# A nanobody at the strand edge of a Flavobacteriia HMA domain-containing protein

The surface covered by this nanobody was a short strand, its flanking loops and part of a nearby helix on an HMA domain-containing protein from Flavobacteriia. All structures here were computed, and every verdict on binding rests on those models, with nothing measured.

Target sequence: MNKIILTLGIILIGFTAQSQEIKKNKNAKEVIKVDGVCGMCKKRIESAALKTKGVKFAIWSPETHQLNVILDERKTEVATIQQNILNVGHDILLDDNKKLIAKEEAYNSVHPCCKYRSDEIVKDHKGELKKQKKNNK

Starting nanobody: QVQLVESGGGLVQAGGSLRLSCAASGSISSKYKTGWYRQAPGKQRELVATITDNGSTKYADSVKGRFTISRDNAKNTVYLQMNSLKPEDTAVYYCRHIEFTDSLSIEYWGQGTQVTVSS

Predicted structure:
Amino acid sequence: MNKIILTLGIILIGFTAQSQEIKKNKNAKEVIKVDGVCGMCKKRIESAALKTKGVKFAIWSPETHQLNVILDERKTEVATIQQNILNVGHDILLDDNKKLIAKEEAYNSVHPCCKYRSDEIVKDHKGELKKQKKNNK
Amino acid sequence: QVQLVESGGGLVQAGGSLRLSCAASGSISSKYKTGWYRQAPGKQRELVATITDNGSTKYADSVKGRFTISRDNAKNTVYLQMNSLKPEDTAVYYCRHIEFTDSLSIEYWGQGTQVTVSS
């Protein structure tokens, strides 16, 4: 008897509290992994992110492929930022062996020396492989 | 949403056969391309074969006439039948599944299955 009454009270309280806590974060911090190799890629990726209404901050690292963004969730969402990045030819790296792939026309607009889908070009931008090939130290 | 499970790899003598399977779980798009890639030690990953949603197939020259890609739509599974295997077919074989929309493509990879062909 007491457990049934307490259970109903808990359910009602939990239900009410959950429905009242829907809010948008004005300064949501998100990380979007974006493929690319170079400083020209950095400029393209960051510019595409910052063109998205509600994005306040966007810094991309070629070493980690991480785009750190601050966004106003009342104005935009991660999916919109991702689409704008895809539109300038940069693939989105997702977890679980999954990618969002920019259309070929957009990827072809990436400068030839920054073709990040090519293993050869990626290796040329990594000084570590060139040091190993020299085998001088 | 989509997970790929590869199976059918293993050790086989030259001249033998293996059948690789790539089973897709979850909701699958009506527009897609599924394929097999392989990577031998010290080499770049290379295309082996592809099949599209409308049944069109493509093969690398090195496997034409020996390998056959096929699909079973009821099981959401793509197969690679590998006959007349050679030691140079030794590699990790990866399933790649690409789904197409009007605005983007979604790429999925499997974890890979080892194929070893002994002489």
């Amino acid at each position: 008897m007491n457990k049934i009454i307490l259970t109903l009270g808990i359910i009602l309280i939990g239900f009410t509290a959950q429905s009242q806590e829907i809010k948008k974060n004005k300064n949501a911090k998100e990380v979007i992994k974006v493929d690319g190799v170079c400083g020209m890629c950095k400029k393209r990726i960051e510019s595409a992110a910052l063109k998205t209404k509600g994005v306040k901050f966007a810094i991309w690292s070629p070493e980690t492929h991480q785009l750190n963004v601050i966004l106003d969730e009342r104005k935009t969402e991660v999916a919109t930022i991702q689409q704008n990045i895809l539109n300038v030819g940069h693939d989105i790296l997702l977890d679980d062996n999954k990618k969002l792939i920019a259309k070929e026309e957009a990827y072809n607009s990436v400068h030839p020396c920054c073709k990040y889908r090519s293993d050869e070009i990626v290796k040329d931008h990594k000084g570590e492989l060139k040091k190993q090939k020299k085998n001088n130290k | 949403q989509v997970q790929l499970v590869e199976s059918g790899g293993g050790l086989v003598q030259a001249g033998g056969s293996l059948r690789l399977s790539c089973a897709a779980s979850g909701s699958i798009s009506s527009k897609y391309k599924t394929g097999w890639y392989r990577q031998a030690p010290g080499k770049q990953r290379e295309l082996v074969a592809t099949i599209t949603d409308n049944g069109s197939t493509k093969y690398a020259d090195s496997v034409k006439g020996r390998f056959t890609i096929s699909r079973d739509n009821a099981k959401n599974t793509v197969y690679l039948q590998m006959n007349s295997l050679k030691p140079e077919d030794t590699a990790v074989y990866y399933c790649r599944h690409i789904e197409f929309t009007d605005s983007l493509s979604i790429e999925y990879w499997g974890q890979g299955t080892q194929v070893t062909v002994s002489s």

Residues are numbered sequentially along each chain, without an antibody numbering scheme. The binder's third hypervariable loop, CDR3, lay alongside the target strand, and binder Ser105, Glu107 and framework Trp109 paired backbone to backbone with target Ile101, Lys99 and Asn97, respectively. Each variant was built on the running best and compared with it.

## The paired strand and the base of CDR3

The first variant put tryptophan in place of Arg96, proline in place of Glu107 and arginine in place of Tyr108, a change predicted to reduce affinity sharply. Binder Arg96 had grazed target Ile101, Tyr108 had rested on Lys98, and Glu107 had made a salt bridge to Lys99. Now the binder could not be placed reliably. Proline lacks the amide hydrogen used in strand pairing, which makes it a suspect, though an unproven one.

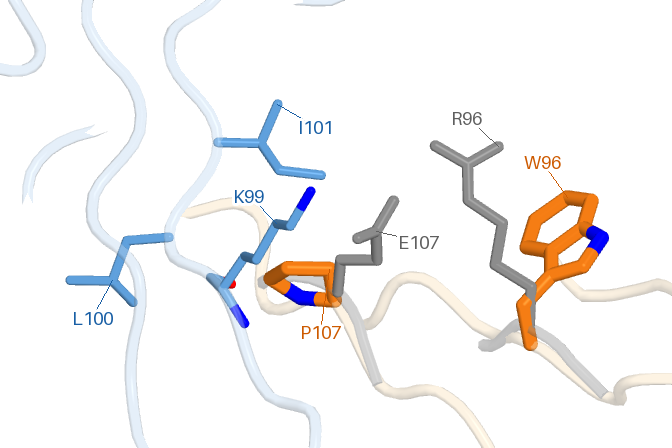
Proline at 107 and tryptophan at 96, laid onto the earlier pose near target Lys99, Leu100 and Ile101, with old side chains gray, new ones orange and target residues blue. Dashes in these pictures mark polar contacts in a single prediction; the text follows the consensus of the predictions, so the two can differ.

Introduced together, glycine in place of Asp102, proline in place of Ile106 and arginine in place of Tyr108 gave a severely compromised predicted affinity. No dependable complex emerged. Binder Asp102 had bonded through its backbone to target Lys103, and Ile106 had lain against Lys98 and Leu100. Proline may have distorted the strand, and arginine may have been repelled by Lys98.

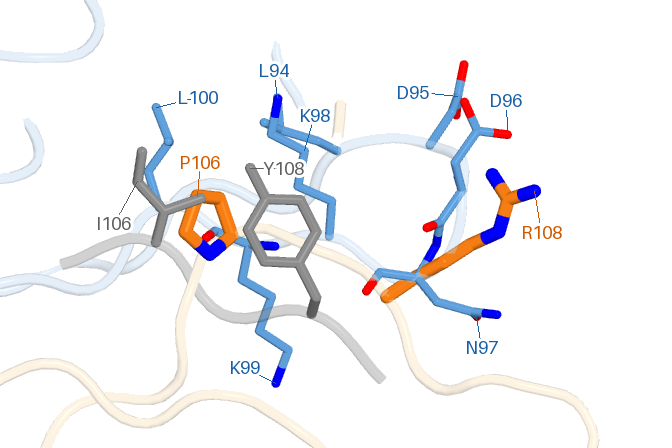
Proline at 106 and arginine at 108, laid onto the earlier pose beside target residues Leu94 to Leu100.

Lysine in place of Arg96, on its own, was predicted to impair binding. The charge was retained, yet the binder's position became uncertain. The arginine's faint contact with target Ile101 does not explain this.

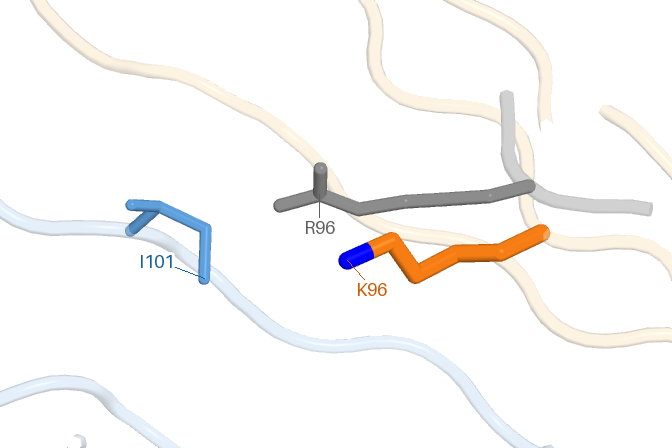
Lysine in place of binder Arg96, with target Ile101.

With asparagine in place of Glu107, the computed affinity fell, and again no arrangement could be trusted. The glutamate had lain across target Lys99 and Ile101 while pairing with the lysine's charge. Shorter, neutral asparagine probably could not cover the same surface.

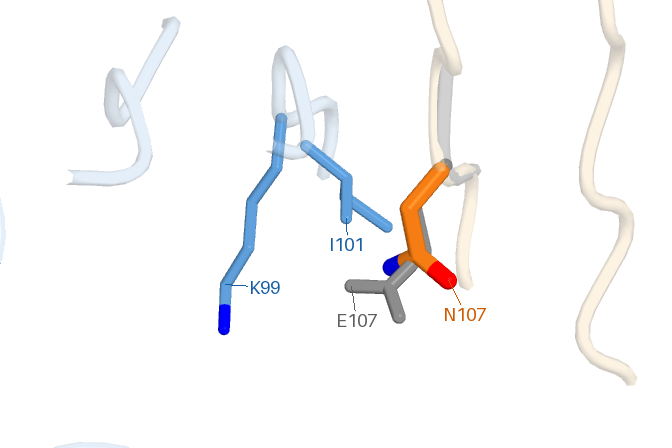
Asparagine at 107, laid onto the earlier pose with target Lys99 and Ile101.

## The CDR3 tip and the adjoining strand

Introducing tryptophan in place of Ser103, glutamine in place of Leu104 and aspartate in place of Ser105 increased the predicted affinity. Binder Asp105 kept the backbone pairing with target Ile101 and added a salt bridge to Lys103, which also gained a backbone hydrogen bond from binder Thr101. Gln104 reached target Leu100 as well as Leu86, while Trp103, like the serine, only brushed Gln83 and Lys103. The charge pair is an attractive explanation, although no mutation was isolated. All three were carried forward.

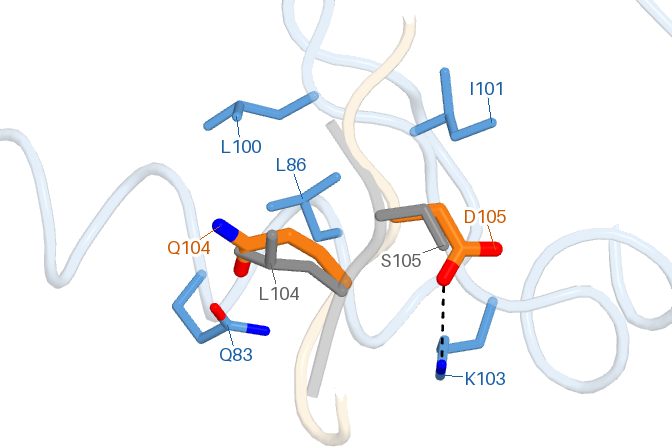
Glutamine at 104 and aspartate at 105, with target Gln83, Leu86, Leu100, Ile101 and Lys103.

The next variant, with asparagine in place of Asp105, valine in place of Ile106 and aspartate in place of Glu107, was a strongly affinity-reducing change in the model. It had no credible docking. These conservative mutations removed the charge facing target Lys103 and shortened the side chains lying on Lys98, Leu100 and Lys99, so small losses may have accumulated.

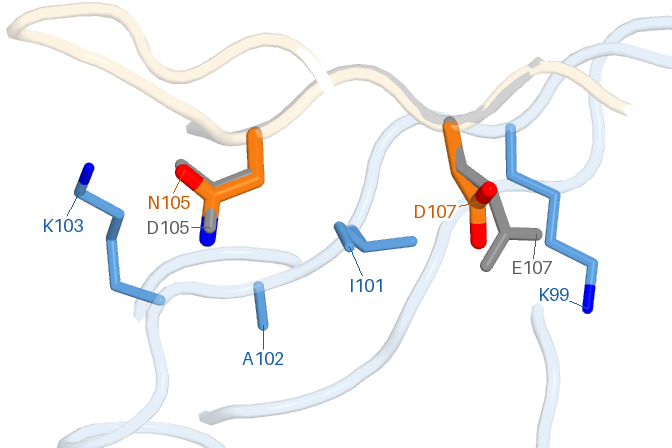
Aspartate at 107 and asparagine at 105, laid onto the earlier pose with target Lys99, Ile101, Ala102 and Lys103.

Glutamate in place of Gln104, tyrosine in place of Glu107 and alanine in place of Tyr108 gave a badly compromised predicted affinity and an unresolved placement. Plausibly, a charge was unwelcome by target Leu86 and Leu100, tyrosine was a poor partner for Lys99, or alanine left Lys98 uncovered.

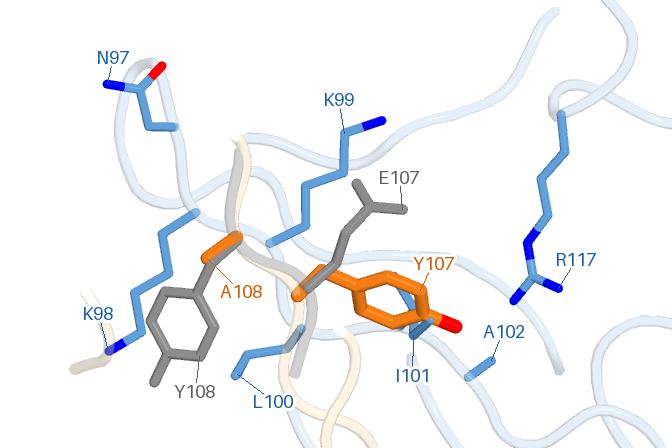
Tyrosine at 107 and alanine at 108, laid onto the earlier pose with target Asn97 to Ala102 and Arg117.

Leucine in place of Gln104, threonine in place of Glu107 and phenylalanine in place of Tyr108 were together predicted to impair binding greatly. The model offered no reliable contacts to inspect. Leucine had been accommodated in the starting design and phenylalanine kept the ring that faced target Lys98, so suspicion falls mainly on the short threonine opposite Lys99.

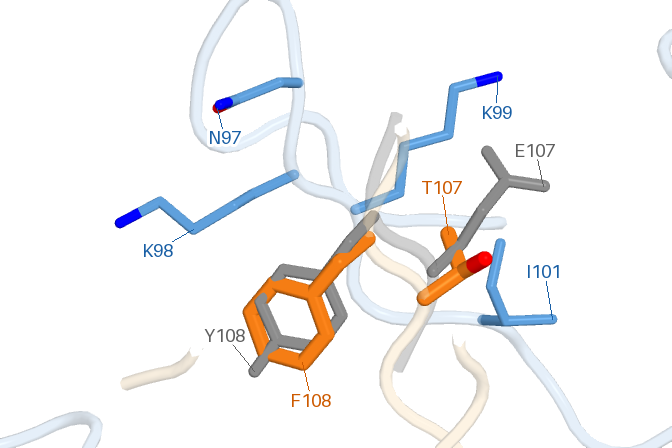
Threonine at 107 and phenylalanine at 108, with target Asn97, Lys98, Lys99 and Ile101.

With serine in place of Asp105, aspartate in place of Ile106 and serine in place of Glu107, the expected affinity fell steeply and the binder found no convincing seat. The acidic partners of target Lys103 and Lys99 were gone, and a carboxylate replaced the hydrocarbon against Leu100. Any of these could have contributed.

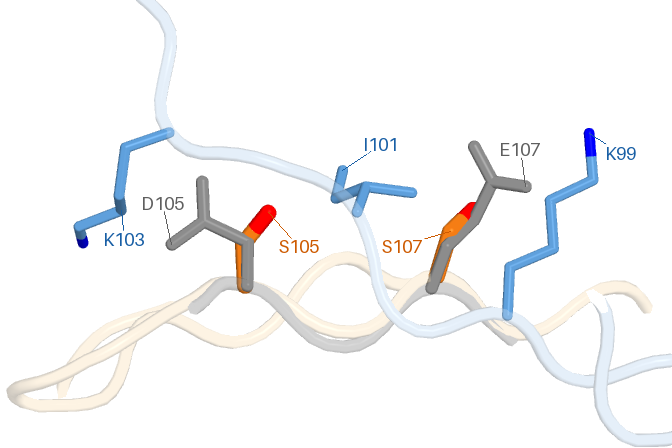
Serines at 105 and 107, laid onto the earlier pose with target Lys99, Ile101 and Lys103.

## The leucine patch and its neighbors

Introducing phenylalanine in place of Gln104 greatly increased the predicted affinity, and this variant became the running best. The partners were still target Leu86 and Leu100, so the gain presumably lay in the quality of the contact. A broad nonpolar ring can shield two leucines from water without the cost of burying a polar amide.

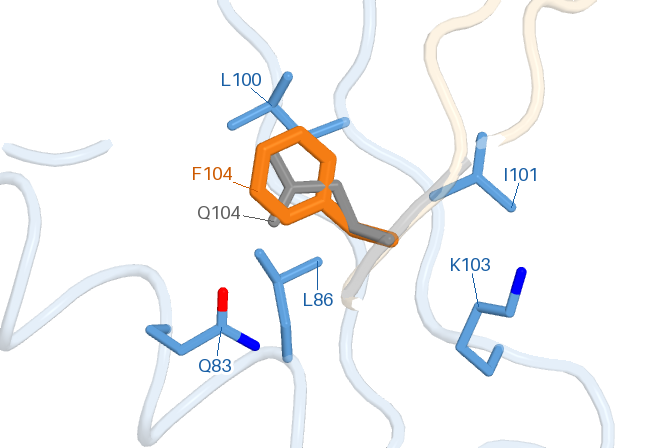
Phenylalanine in place of binder Gln104, with target Gln83, Leu86, Leu100, Ile101 and Lys103.

Aspartate in place of Trp103, valine in place of Phe104 and serine in place of Asp105 made a strongly affinity-reducing combination in the model. Binder Val104 scarcely reached the leucines, and Ser105 kept the strand pairing without the salt bridge to target Lys103. Position 103 lost the backbone hydrogen bond to target Gln83 that it had in the running best, and binder Thr101 lost its bond to Lys103. New packing between binder Ile98 and target Ile101 evidently did not compensate.

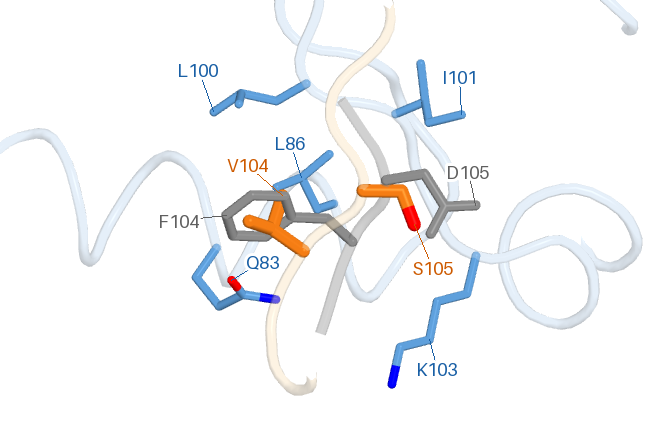
Serine at 105 and valine at 104, with target Gln83, Leu86, Leu100, Ile101 and Lys103.

Isoleucine in place of Glu107 gave a compromised predicted affinity. The backbone bond to target Lys99 and the packing against Ile101 survived, but the packing against Lys99 disappeared. The glutamate showed no salt bridge in this running best, so its reach along the lysine may have mattered as well as its charge.

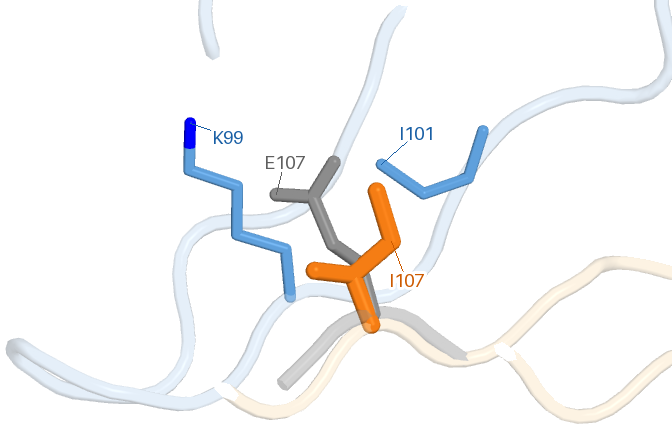
Isoleucine in place of binder Glu107, with target Lys99 and Ile101.

## The rim around Gln83 and Lys103

Asparagine in place of Tyr32, leucine in place of Ile98 and serine in place of Trp103 were predicted to improve binding, and all three were kept. Binder position 32, in CDR1, made no lasting target contact before or after. Leu98 just touched target Ile101, and Ser103 retained the backbone bond to Gln83. These small differences do not account for the gain.

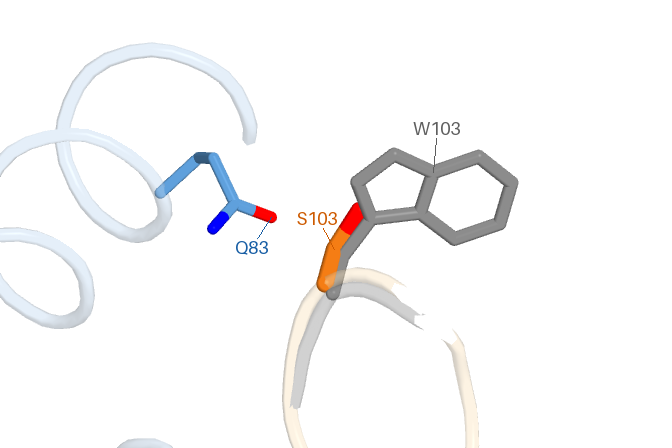
Serine in place of binder Trp103, with target Gln83.

With tyrosine in place of Ser103, the computed affinity held about steady, and serine stayed. The hydrogen bond to target Gln83 persisted, as one would expect of a bond made by the binder's backbone.

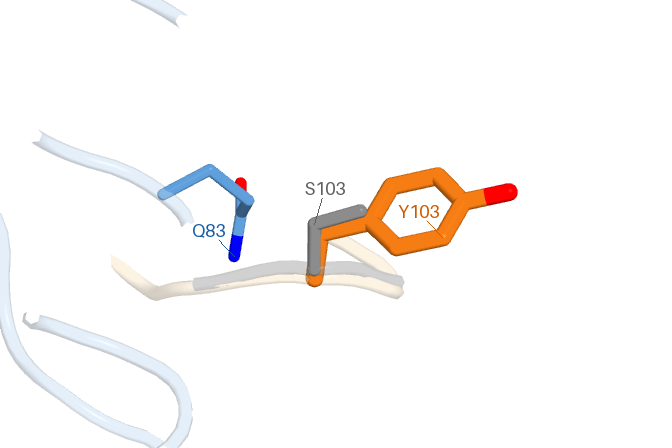
Tyrosine in place of binder Ser103, with target Gln83.

Introducing leucine in place of Thr101, glutamate in place of Asp102 and tyrosine in place of Phe104 left the predicted affinity essentially unchanged, and none was adopted. Binder Leu101 kept the backbone bond to target Lys103, Glu102 remained marginal, and Asp105 gained packing against that lysine. Tyr104 covered Leu86 and Leu100, suggesting that either ring could serve.

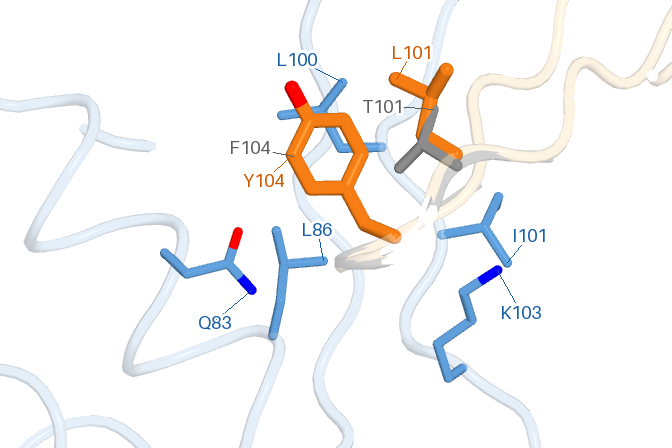
Tyrosine at 104 and leucine at 101, with target Gln83, Leu86, Leu100, Ile101 and Lys103.

Asparagine in place of Ser103 was an affinity-neutral change in the model and was not kept. The backbone again bonded to target Gln83, apparently with little help from the side chain.

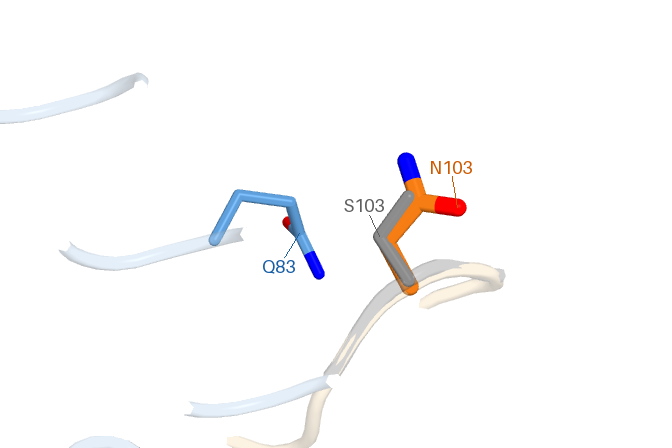
Asparagine in place of binder Ser103, with target Gln83.

## The whole interface

The best design overall carried Asn32, Leu98, Phe104 and Asp105, with position 103 back at its original serine. Its interface was confidently modelled, and it was predicted to bind far better than the starting nanobody.

Final sequence: QVQLVESGGGLVQAGGSLRLSCAASGSISSKNKTGWYRQAPGKQRELVATITDNGSTKYADSVKGRFTISRDNAKNTVYLQMNSLKPEDTAVYYCRHLEFTDSFDIEYWGQGTQVTVSS

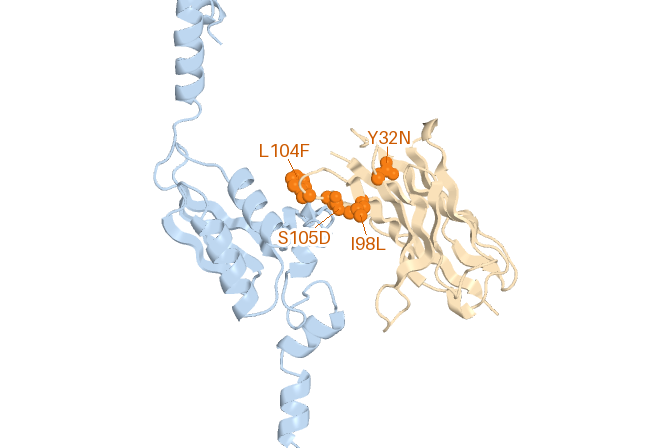
The final complex, with the target pale blue, the binder pale orange and side chains that differ from the start as orange spheres.

Against this target, the predictions favored an intact binder strand, with positions 105, 107 and 109 paired to target Ile101, Lys99 and Asn97. The clearest side-chain preference was for an aromatic ring at binder 104, over target Leu86 and Leu100. The models also favored glutamate at 107 along Lys99 and, on less direct evidence, aspartate at 105 beside Lys103. Binder Ile106, against target Lys98 and Leu100, and Tyr108, against Lys98, look worth keeping, although neither was mutated alone. Positions 101 and 103 bonded through their backbones and appeared more permissive.

The predictions argued against replacing binder Glu107 or Arg96. Judging from combined mutations only, they also disfavored proline in the paired strand and a small or charged side chain on the leucine patch.